Designing a minibinder against a hemerythrin-like protein

The target is a hemerythrin-like metal-binding protein from an unclassified Magnetospirillum.

Target sequence: MPFGGQAMVEIVWQKWFELGNFRIDSEHRVFLDLVMGLNRDFKAGLTPEKQARSLREILKYAEFHFLSEENMMIDIGYPDRQIHTEEHRKLLATLEASIRRLNAGEDILDEFLTFLYEWFCEHTVGVDYRLAQFIAARPG

Starting minibinder, 69 residues: RFRLSLKFLRRIFRVIRRRFREFVANNPDPDGTDEVDELLELAESATDEDEFSEIIRALMEAMDALMSQ

Predicted starting complex, target first:
């Protein structure tokens, strides 16, 4: 029942997602576009086999994006690198597990895409925001 | 569209409130802030979960519009 204290939110890029770092913001836009594209295709009737392939594409992009952020953190000696990297590891493990569940025939994509969007937003406004602030505060 | 959890929406409320305060602090004599101000006050006083959820949806859109000016 849609009346249980949850709002339906249209998921598009929001200006307040921007962290002020061009590379991070650009990579975040691509990630959100992939998630939204998969959600749109899923609602239009995507086979379980195509669902798994699409989620693997998201996994590969996430791996690239996280490596990009982790390299930045190493290069600048970011103090919270370990905590930030652990969030990345947890998401990648969850993506791998979700792909396995899809391949096993479980009907999980709708709930997982909601989780992935919430994760993206929380990760962006949390640890990524702190990284972007650290980068911007450096003498330059 | 996604059906987002109340826990998530409360986190978003706190984030937008913080980002709005930063926006105002960094923009002397800001223009167009009334809608975000009003929605923040409504969110603070909301006692119904469905009401709160709709206010946060509107707040996300209003903050997006403000920062896109």
């Amino acid at each position: 029942m849609p009346f249980g204290g949850q709002a339906m939110v249209e998921i598009v890029w929001q200006k307040w997602f921007e962290l002020g770092n061009f590379r991070i913001d650009s990579e975040h836009r691509v990630f959100l576009d992939l998630v939204m594209g998969l959600n749109r295709d899923f609602k239009a009737g995507l086979t379980p086999e195509k669902q798994a392939r699409s989620l693997r594409e998201i996994l590969k992009y996430a791996e690239f994006h996280f490596l990009s952020e982790e390299n930045m953190m190493i290069d600048i000696g970011y103090p919270d690198r370990q905590i930030h990297t652990e969030e990345h590891r947890k998401l990648l493990a969850t993506l791998e597990a979700s792909i396995r569940r899809l391949n096993a025939g479980e009907d999980i994509l709708d709930e997982f895409l909601t989780f992935l969007y919430e994760w993206f937003c929380e990760h962006t406004v949390g640890v990524d925001y702190r990284l972007a602030q650290f980068i911007a505060a450096r003498p330059g | 569209r996604f059906r987002l959890s109340l826990k998530f929406l409360r986190r978003i409320f706190r984030v937008i409130r913080r980002r709005f305060r930063e926006f105002v602090a960094n923009n002397p004599d800001p223009d167009g802030t009334d809608e975000v101000d009003e929605l923040l006050e409504l969110a603070e006083s909301a006692t119904d979960e469905d009401e709160f959820s709709e206010i946060i949806r509107a707040l996300m859109e209003a903050m997006d519009a403000l920062m896109s000016q």

Every structure and outcome here comes from computational prediction, and none has been confirmed by experiment.

Relative to the starting design, is the variant with R1N and V15I predicted to bind more tightly or more loosely? Neither; its predicted affinity is about the same. At the binder's N-terminus, asparagine still lies against target M8, V9 and E10, giving up the salt bridge to E10 and gaining a backbone hydrogen bond to target K43. In binder helix 1, isoleucine 15 keeps target V125 but loses W16. The starting sequence remains the working design.

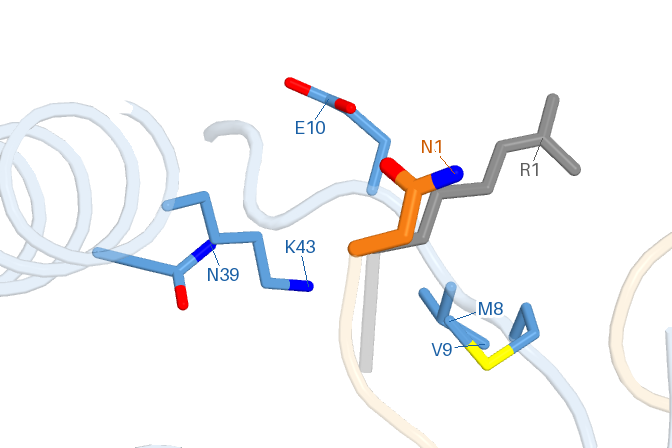
R1N, with the old side chain gray, the new one orange, and target M8, V9, E10, N39 and K43 blue. These views use one predicted model apiece and draw its polar contacts as dashes; the text goes by what most predictions agree on, which may be fewer bonds.

If we make R1K and E54K, do we lose predicted affinity? No, it is kept, and the working design is unchanged. Lysine 1 stays against target M8, V9 and E10 but forms no salt bridge, which suggests that this charge pair is dispensable. In binder helix 3, E54 only grazes target A7, and its replacement finds no lasting partner.

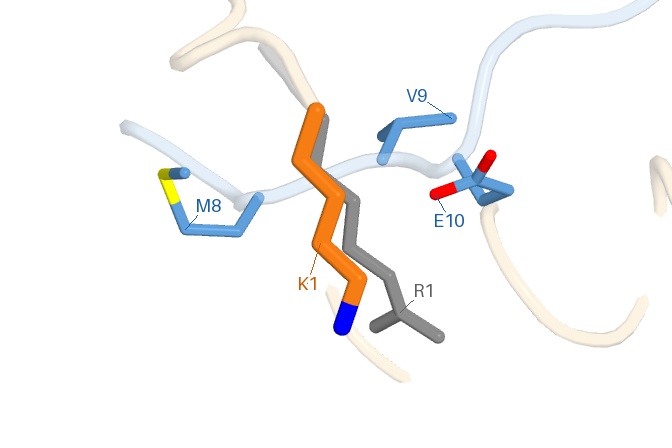
R1K beside target M8, V9 and E10.

Does the variant with R1H and D50S lose affinity in the model? No, modelled affinity is preserved, so neither substitution is adopted. Histidine behaves like the earlier asparagine, trading the salt bridge with target E10 for a backbone hydrogen bond to K43. In helix 3, serine drops the hydrogen bond from binder D50 to the backbone of target G5, apparently at little cost.

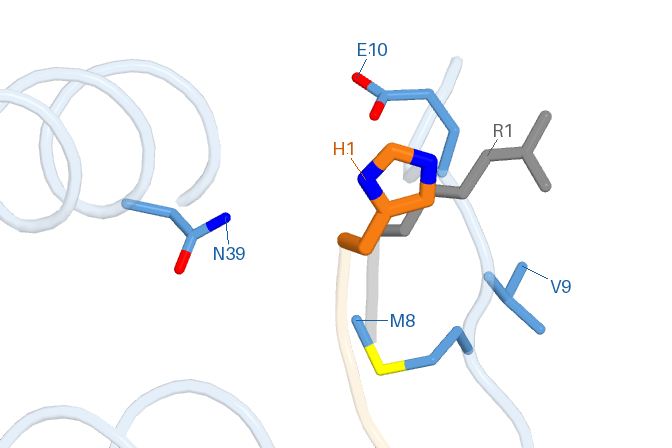
R1H with target M8, V9, E10 and N39.

Could R3K with D50L weaken the interaction? Unlikely; predicted binding stays similar, and the working design stands. Lysine 3 rests against target Q6 and M8 as arginine does, plausibly because both offer a long, flexible chain. Leucine 50 only brushes target G5 and Q6, another sign that the hydrogen bond to G5 matters little.

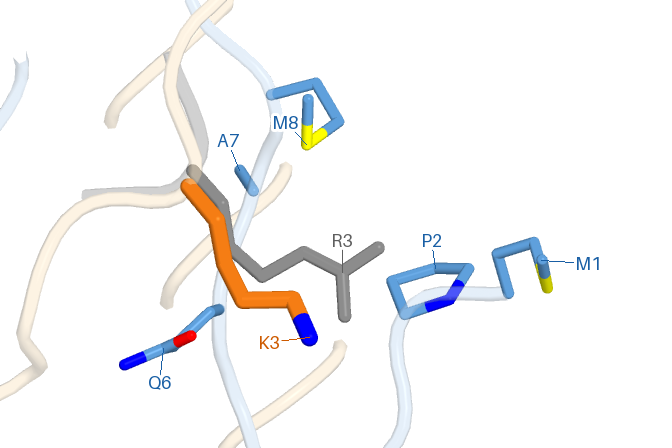
R3K near target Q6, A7 and M8.

Does predicted binding rise after F2P and R3W? No, it stays flat, and the pair is set aside. Binder F2, at the start of helix 1, pairs its backbone with target V9 and sets its ring among I11, M36, N39, L113, T114 and Y117. Proline, which has neither an aromatic ring nor a backbone NH, merely skims target T114, and tryptophan 3 has only a light hold on target Q6, A7 and M8. The binder shifts position, which may compensate for so much lost contact.

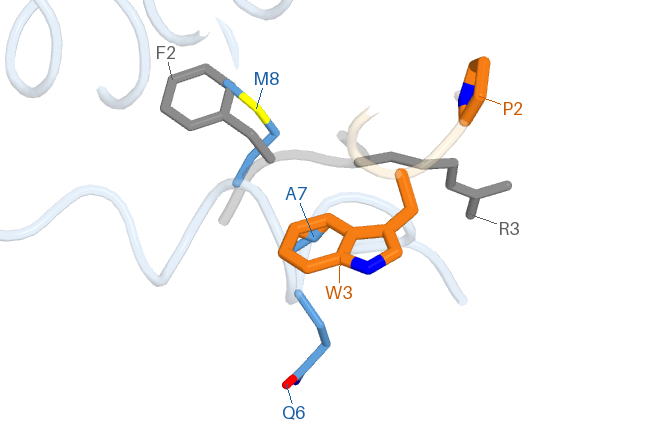
F2P and R3W near target Q6, A7 and M8, with the old binder laid onto the new pose.

What is the predicted binding outcome of R11M with M63W? A large reduction, so both are discarded. In the working design, R11 of helix 1 lightly contacts target E122, V125 and G126, while M63 of helix 3 leans on target W16. The variant cannot be placed reliably on the target. Removing a positive charge near E122 or crowding W16 could each be responsible.

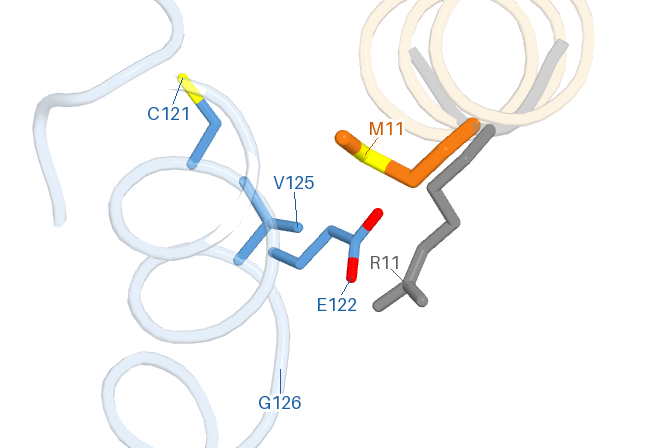
R11M with target C121, E122, V125 and G126.

Is the design with M60E and E61R expected to bind more tightly or more loosely than the working design? More loosely, by prediction, and it is dropped. In helix 3, glutamate 60 still touches target W16 but loses the backbone hydrogen bond to it, and arginine 61 gives up a faint contact with target Q14. A carboxylate may be a poor neighbour for the tryptophan ring, though the substitutions are not tested separately. A new salt bridge from binder R11 to target E122 does not make up the difference.

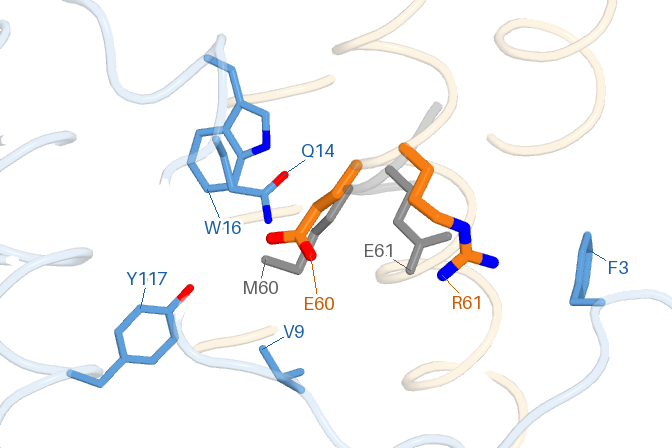
M60E and E61R with target F3, V9, Q14, W16 and Y117.

If we make E54Y and D64V, do we lose affinity? Yes, predicted affinity falls, and we keep the working design. Binder E54 has only a glancing contact with target A7, whereas D64, late in helix 3, sits against target Q14 and hydrogen bonds to the K15 backbone. Valine's side chain cannot form that bond. This is a plausible cause, but the variant's placement is too uncertain to show its contacts.

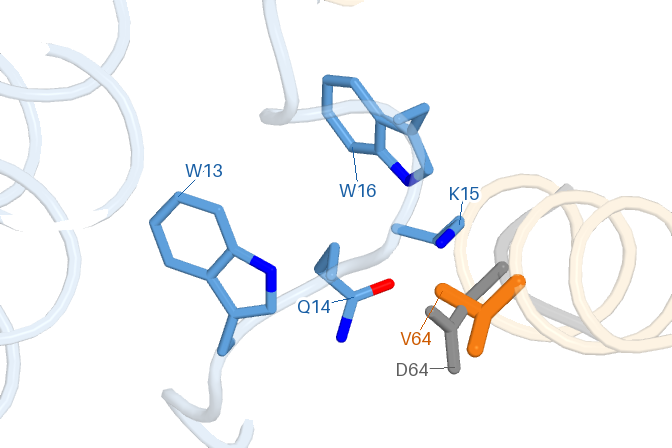
D64V near target W13, Q14, K15 and W16, with the variant laid onto the earlier design's pose.

Does the variant with V15N and E54F lose affinity? No, computed affinity holds steady, leaving the working design in place. Asparagine 15 keeps target V125 and loses W16, while phenylalanine 54 reaches target M1. Elsewhere, hydrogen bonds to target E18 and W16 disappear and binder R11 forms a salt bridge with target E122, so gains and losses may cancel.

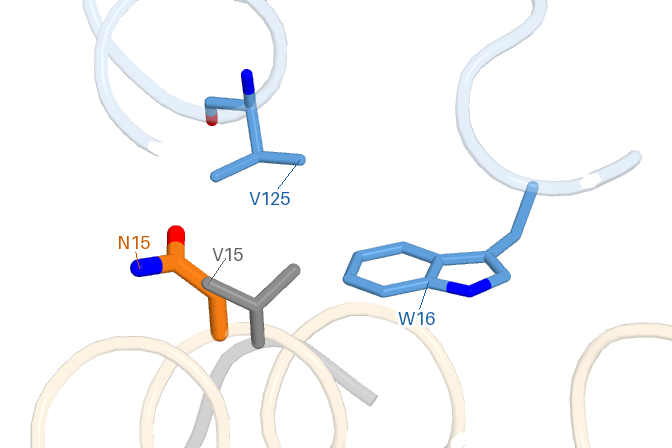
V15N beside target W16 and V125.

Could F8W with M60V weaken the interaction? Yes, it is predicted to, and the pair is rejected. Binder F8, in helix 1, nestles against Y117, E118, C121 and E122 on a target helix, and binder M60 contacts target W16. Tryptophan may be too bulky for the first site, or branched valine may suit helix 3 poorly. With no dependable structure for the variant, both remain guesses.

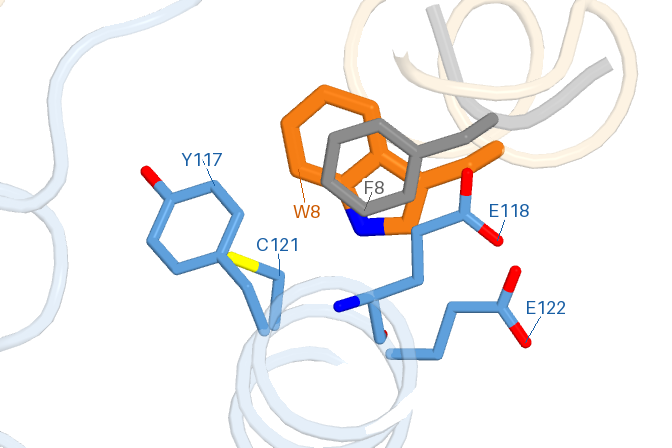
F8W with target Y117, E118, C121 and E122.

Does modelled binding rise after F2W and R18L? No, it stays level, and neither is carried forward. Tryptophan 2 occupies much the same pocket as phenylalanine, keeps the backbone pairing with target V9 and adds a hydrogen bond to target N39. Farther along helix 1, leucine 18 loses arginine's hydrogen bond and packing with target Y129. The effects may offset each other, or both may be small.

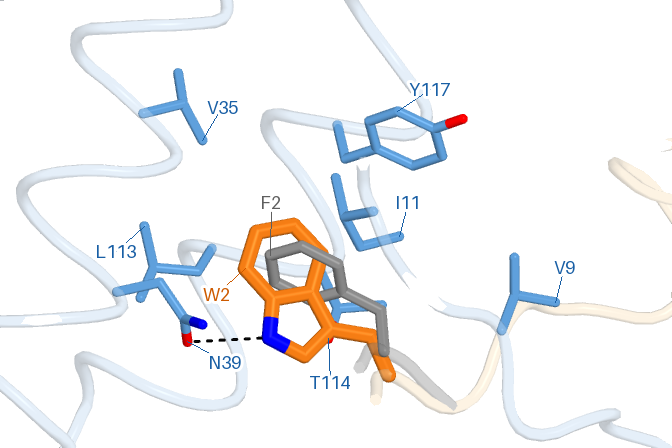
F2W among target V9, I11, V35, N39, L113, T114 and Y117.

What is the predicted binding outcome of S5R with E22N? A large improvement, and this becomes the working design. Both sit in helix 1. Serine 5 hydrogen bonds to target E118, whereas arginine lies along target M8; position 22 goes from hydrogen bonding with target Y129 to resting against it. The binder also settles into a different position: its F8 gains target F3 and T114, its R11 meets target E118, and its R1 and F2 shed some contacts. This reseating may explain the gain, but neither substitution can be credited alone.

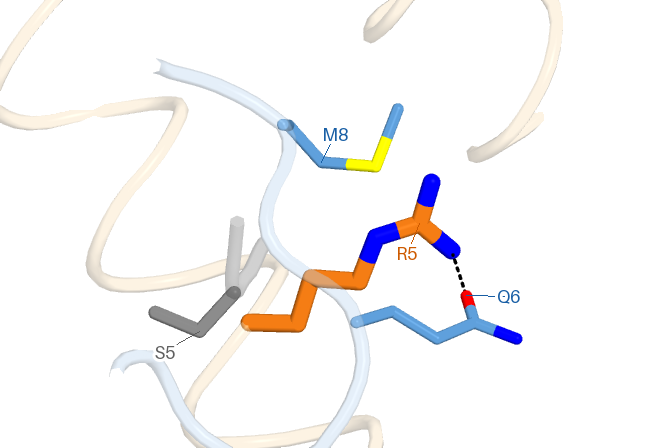
S5R near target Q6 and M8, with the old binder laid onto the new pose.

Relative to this working design, is the variant with R18S and R19Y a tighter or a looser binder? Much looser, in the prediction, so it is not kept. Binder R18 now lies against target V125, and serine loses that contact. Its neighbour R19 hydrogen bonds to the backbone of target W16 and E18 and touches W16 and V125; tyrosine retains only the packing with W16. The binder moves, separating its F8, I12 and V15 from target F3, Y117 and W16 respectively, which probably contributes to the drop.

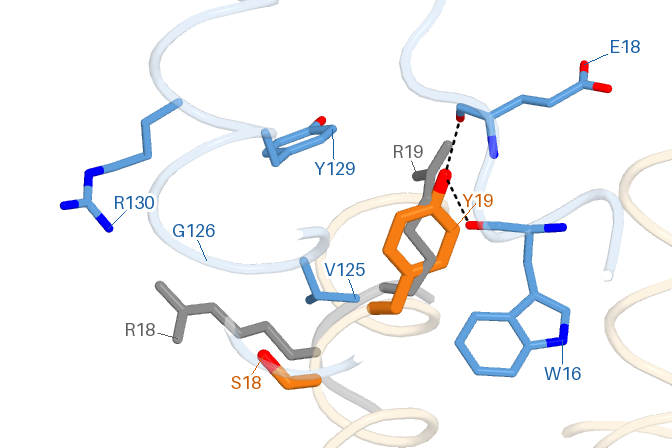
R19Y and R18S with target W16, E18, V125, G126, Y129 and R130.

If we make R18K and D64N, do we lose predicted affinity? No, we gain it, and both substitutions join the working design. Lysine 18 keeps the contact with target V125 without arginine's close approach to the positively charged target R130. Asparagine 64 preserves the packing with target Q14 and K15 and the hydrogen bonds to the K15 and W16 backbone, and adds a hydrogen bond to Q14. Less repulsion, an amide able to both donate and accept, or the two together may account for the gain.

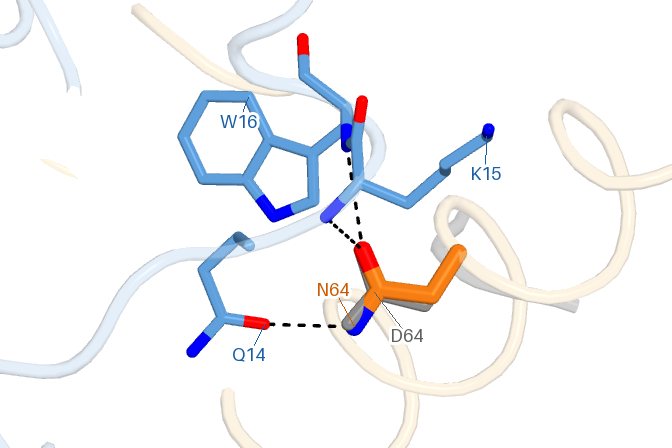
D64N beside target Q14, K15 and W16.

Does the variant with R19N and I56T lose affinity? Yes, predicted affinity falls steeply, and the working design is retained. The shorter asparagine 19 loses target W16 and E18 and bonds to the V125 backbone instead. In helix 3, threonine 56 gives up a slight contact with target V9. The binder changes position, with its R5 leaving target M8 for E118 and its F8 leaving target M8 and V9, so the harm may come from disturbing the overall fit.

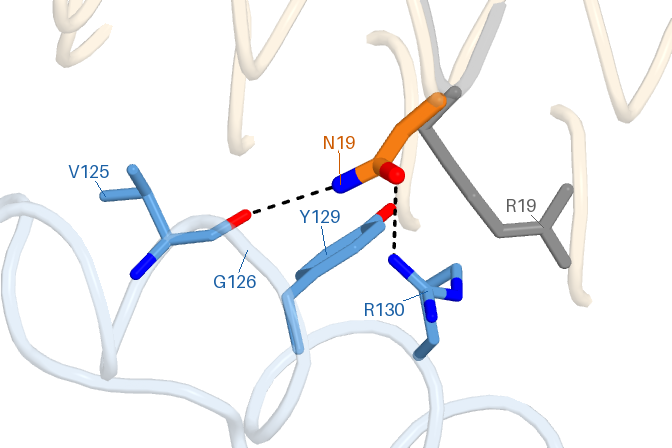
R19N near target V125, G126, Y129 and R130, with the old binder laid onto the new pose.

Could R19A with M60S weaken the interaction? Unlikely; binding is expected to stay similar, and the working design does not change. Alanine 19 loses arginine's hydrogen bonds but still touches target W16. Serine 60 swaps packing against target V9 and W16 for hydrogen bonds to Q14 and W16, which may compensate. Arginine at binder position 19 is therefore not indispensable, and its lost bonds may not fully explain the earlier drops.

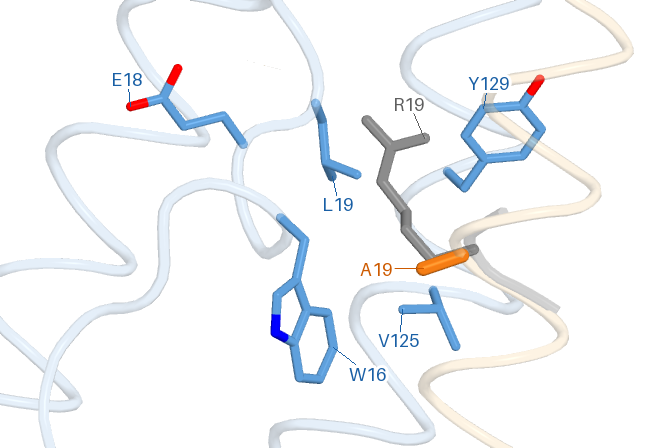
R19A with target W16, E18, L19, V125 and Y129.

Does predicted binding rise after S53E and M60L? No, it falls, and the pair is left behind. In helix 3, glutamate 53 trades serine's hydrogen bond to the backbone of target A7 for contact with M8. Leucine 60 touches target V9 and W16 just as methionine does. Binder I12 loses target C121, but that also happens without penalty in the previous design, so the contacts do not clearly explain this result.

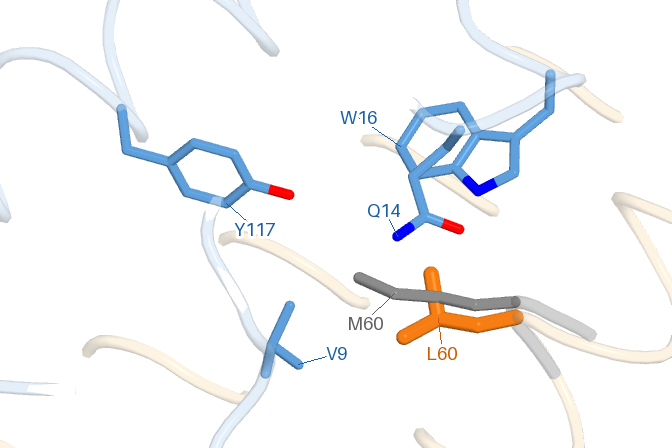
M60L with target V9, Q14, W16 and Y117.

What is the predicted binding outcome of N26S with S53F? No meaningful shift, so the working design stays. Late in helix 1, serine 26 keeps the hydrogen bond to target Q133 and adds another to Y129. Phenylalanine 53 replaces the bond to the backbone of target A7 with packing against A7 and M8. Taken together, these seem to be even exchanges.

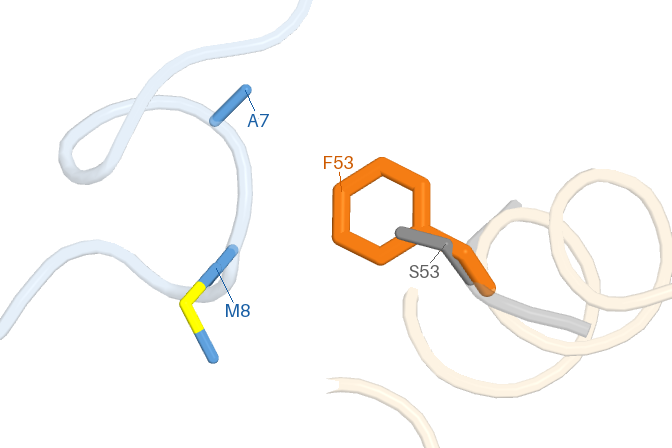
S53F beside target A7 and M8.

The best design overall carries S5R, R18K, E22N and D64N. It is predicted to bind far better than the start, and its interface is modelled with confidence.

Final sequence: RFRLRLKFLRRIFRVIRKRFRNFVANNPDPDGTDEVDELLELAESATDEDEFSEIIRALMEAMNALMSQ

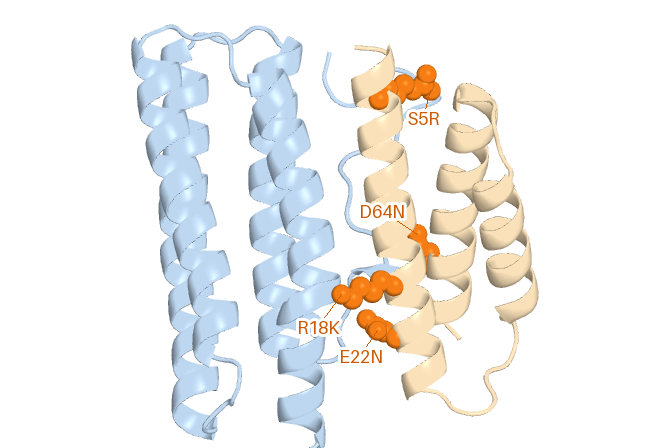
The final complex, with the target pale blue, the binder pale orange and the side chains that differ from the start shown as orange spheres.

The predictions favor a binder that presents a hydrophobic face on helices 1 and 3. Binder F8, I12 and V15 cover the target helix from T114 to V125, with the F8 ring also reaching target F3, M8 and V9. Binder V15, I16, M60, M63 and M67 gather around target W16.

Around this core, they favor polar side chains: arginine 5 along target M8, arginine 11 pairing with target E118 and E122, lysine 18 against target V125, asparagine 22 on target Y129, and asparagine 64 bonding to target Q14 and the neighbouring backbone. Arginine 19 reaches the backbone of target W16 and E18, although alanine is tolerated there alongside serine 60. Binder positions 1 to 3 and 50 accept varied substitutions in the starting design and lie outside the final interface.

Because the substitutions come in pairs, what to avoid is less certain. The predictions disfavor designs with tryptophan at binder position 8 or 63, methionine at 11, tyrosine or asparagine at 19, valine at 64, or glutamate, valine or leucine at 60, though in each case the accompanying substitution may bear some or all of the blame.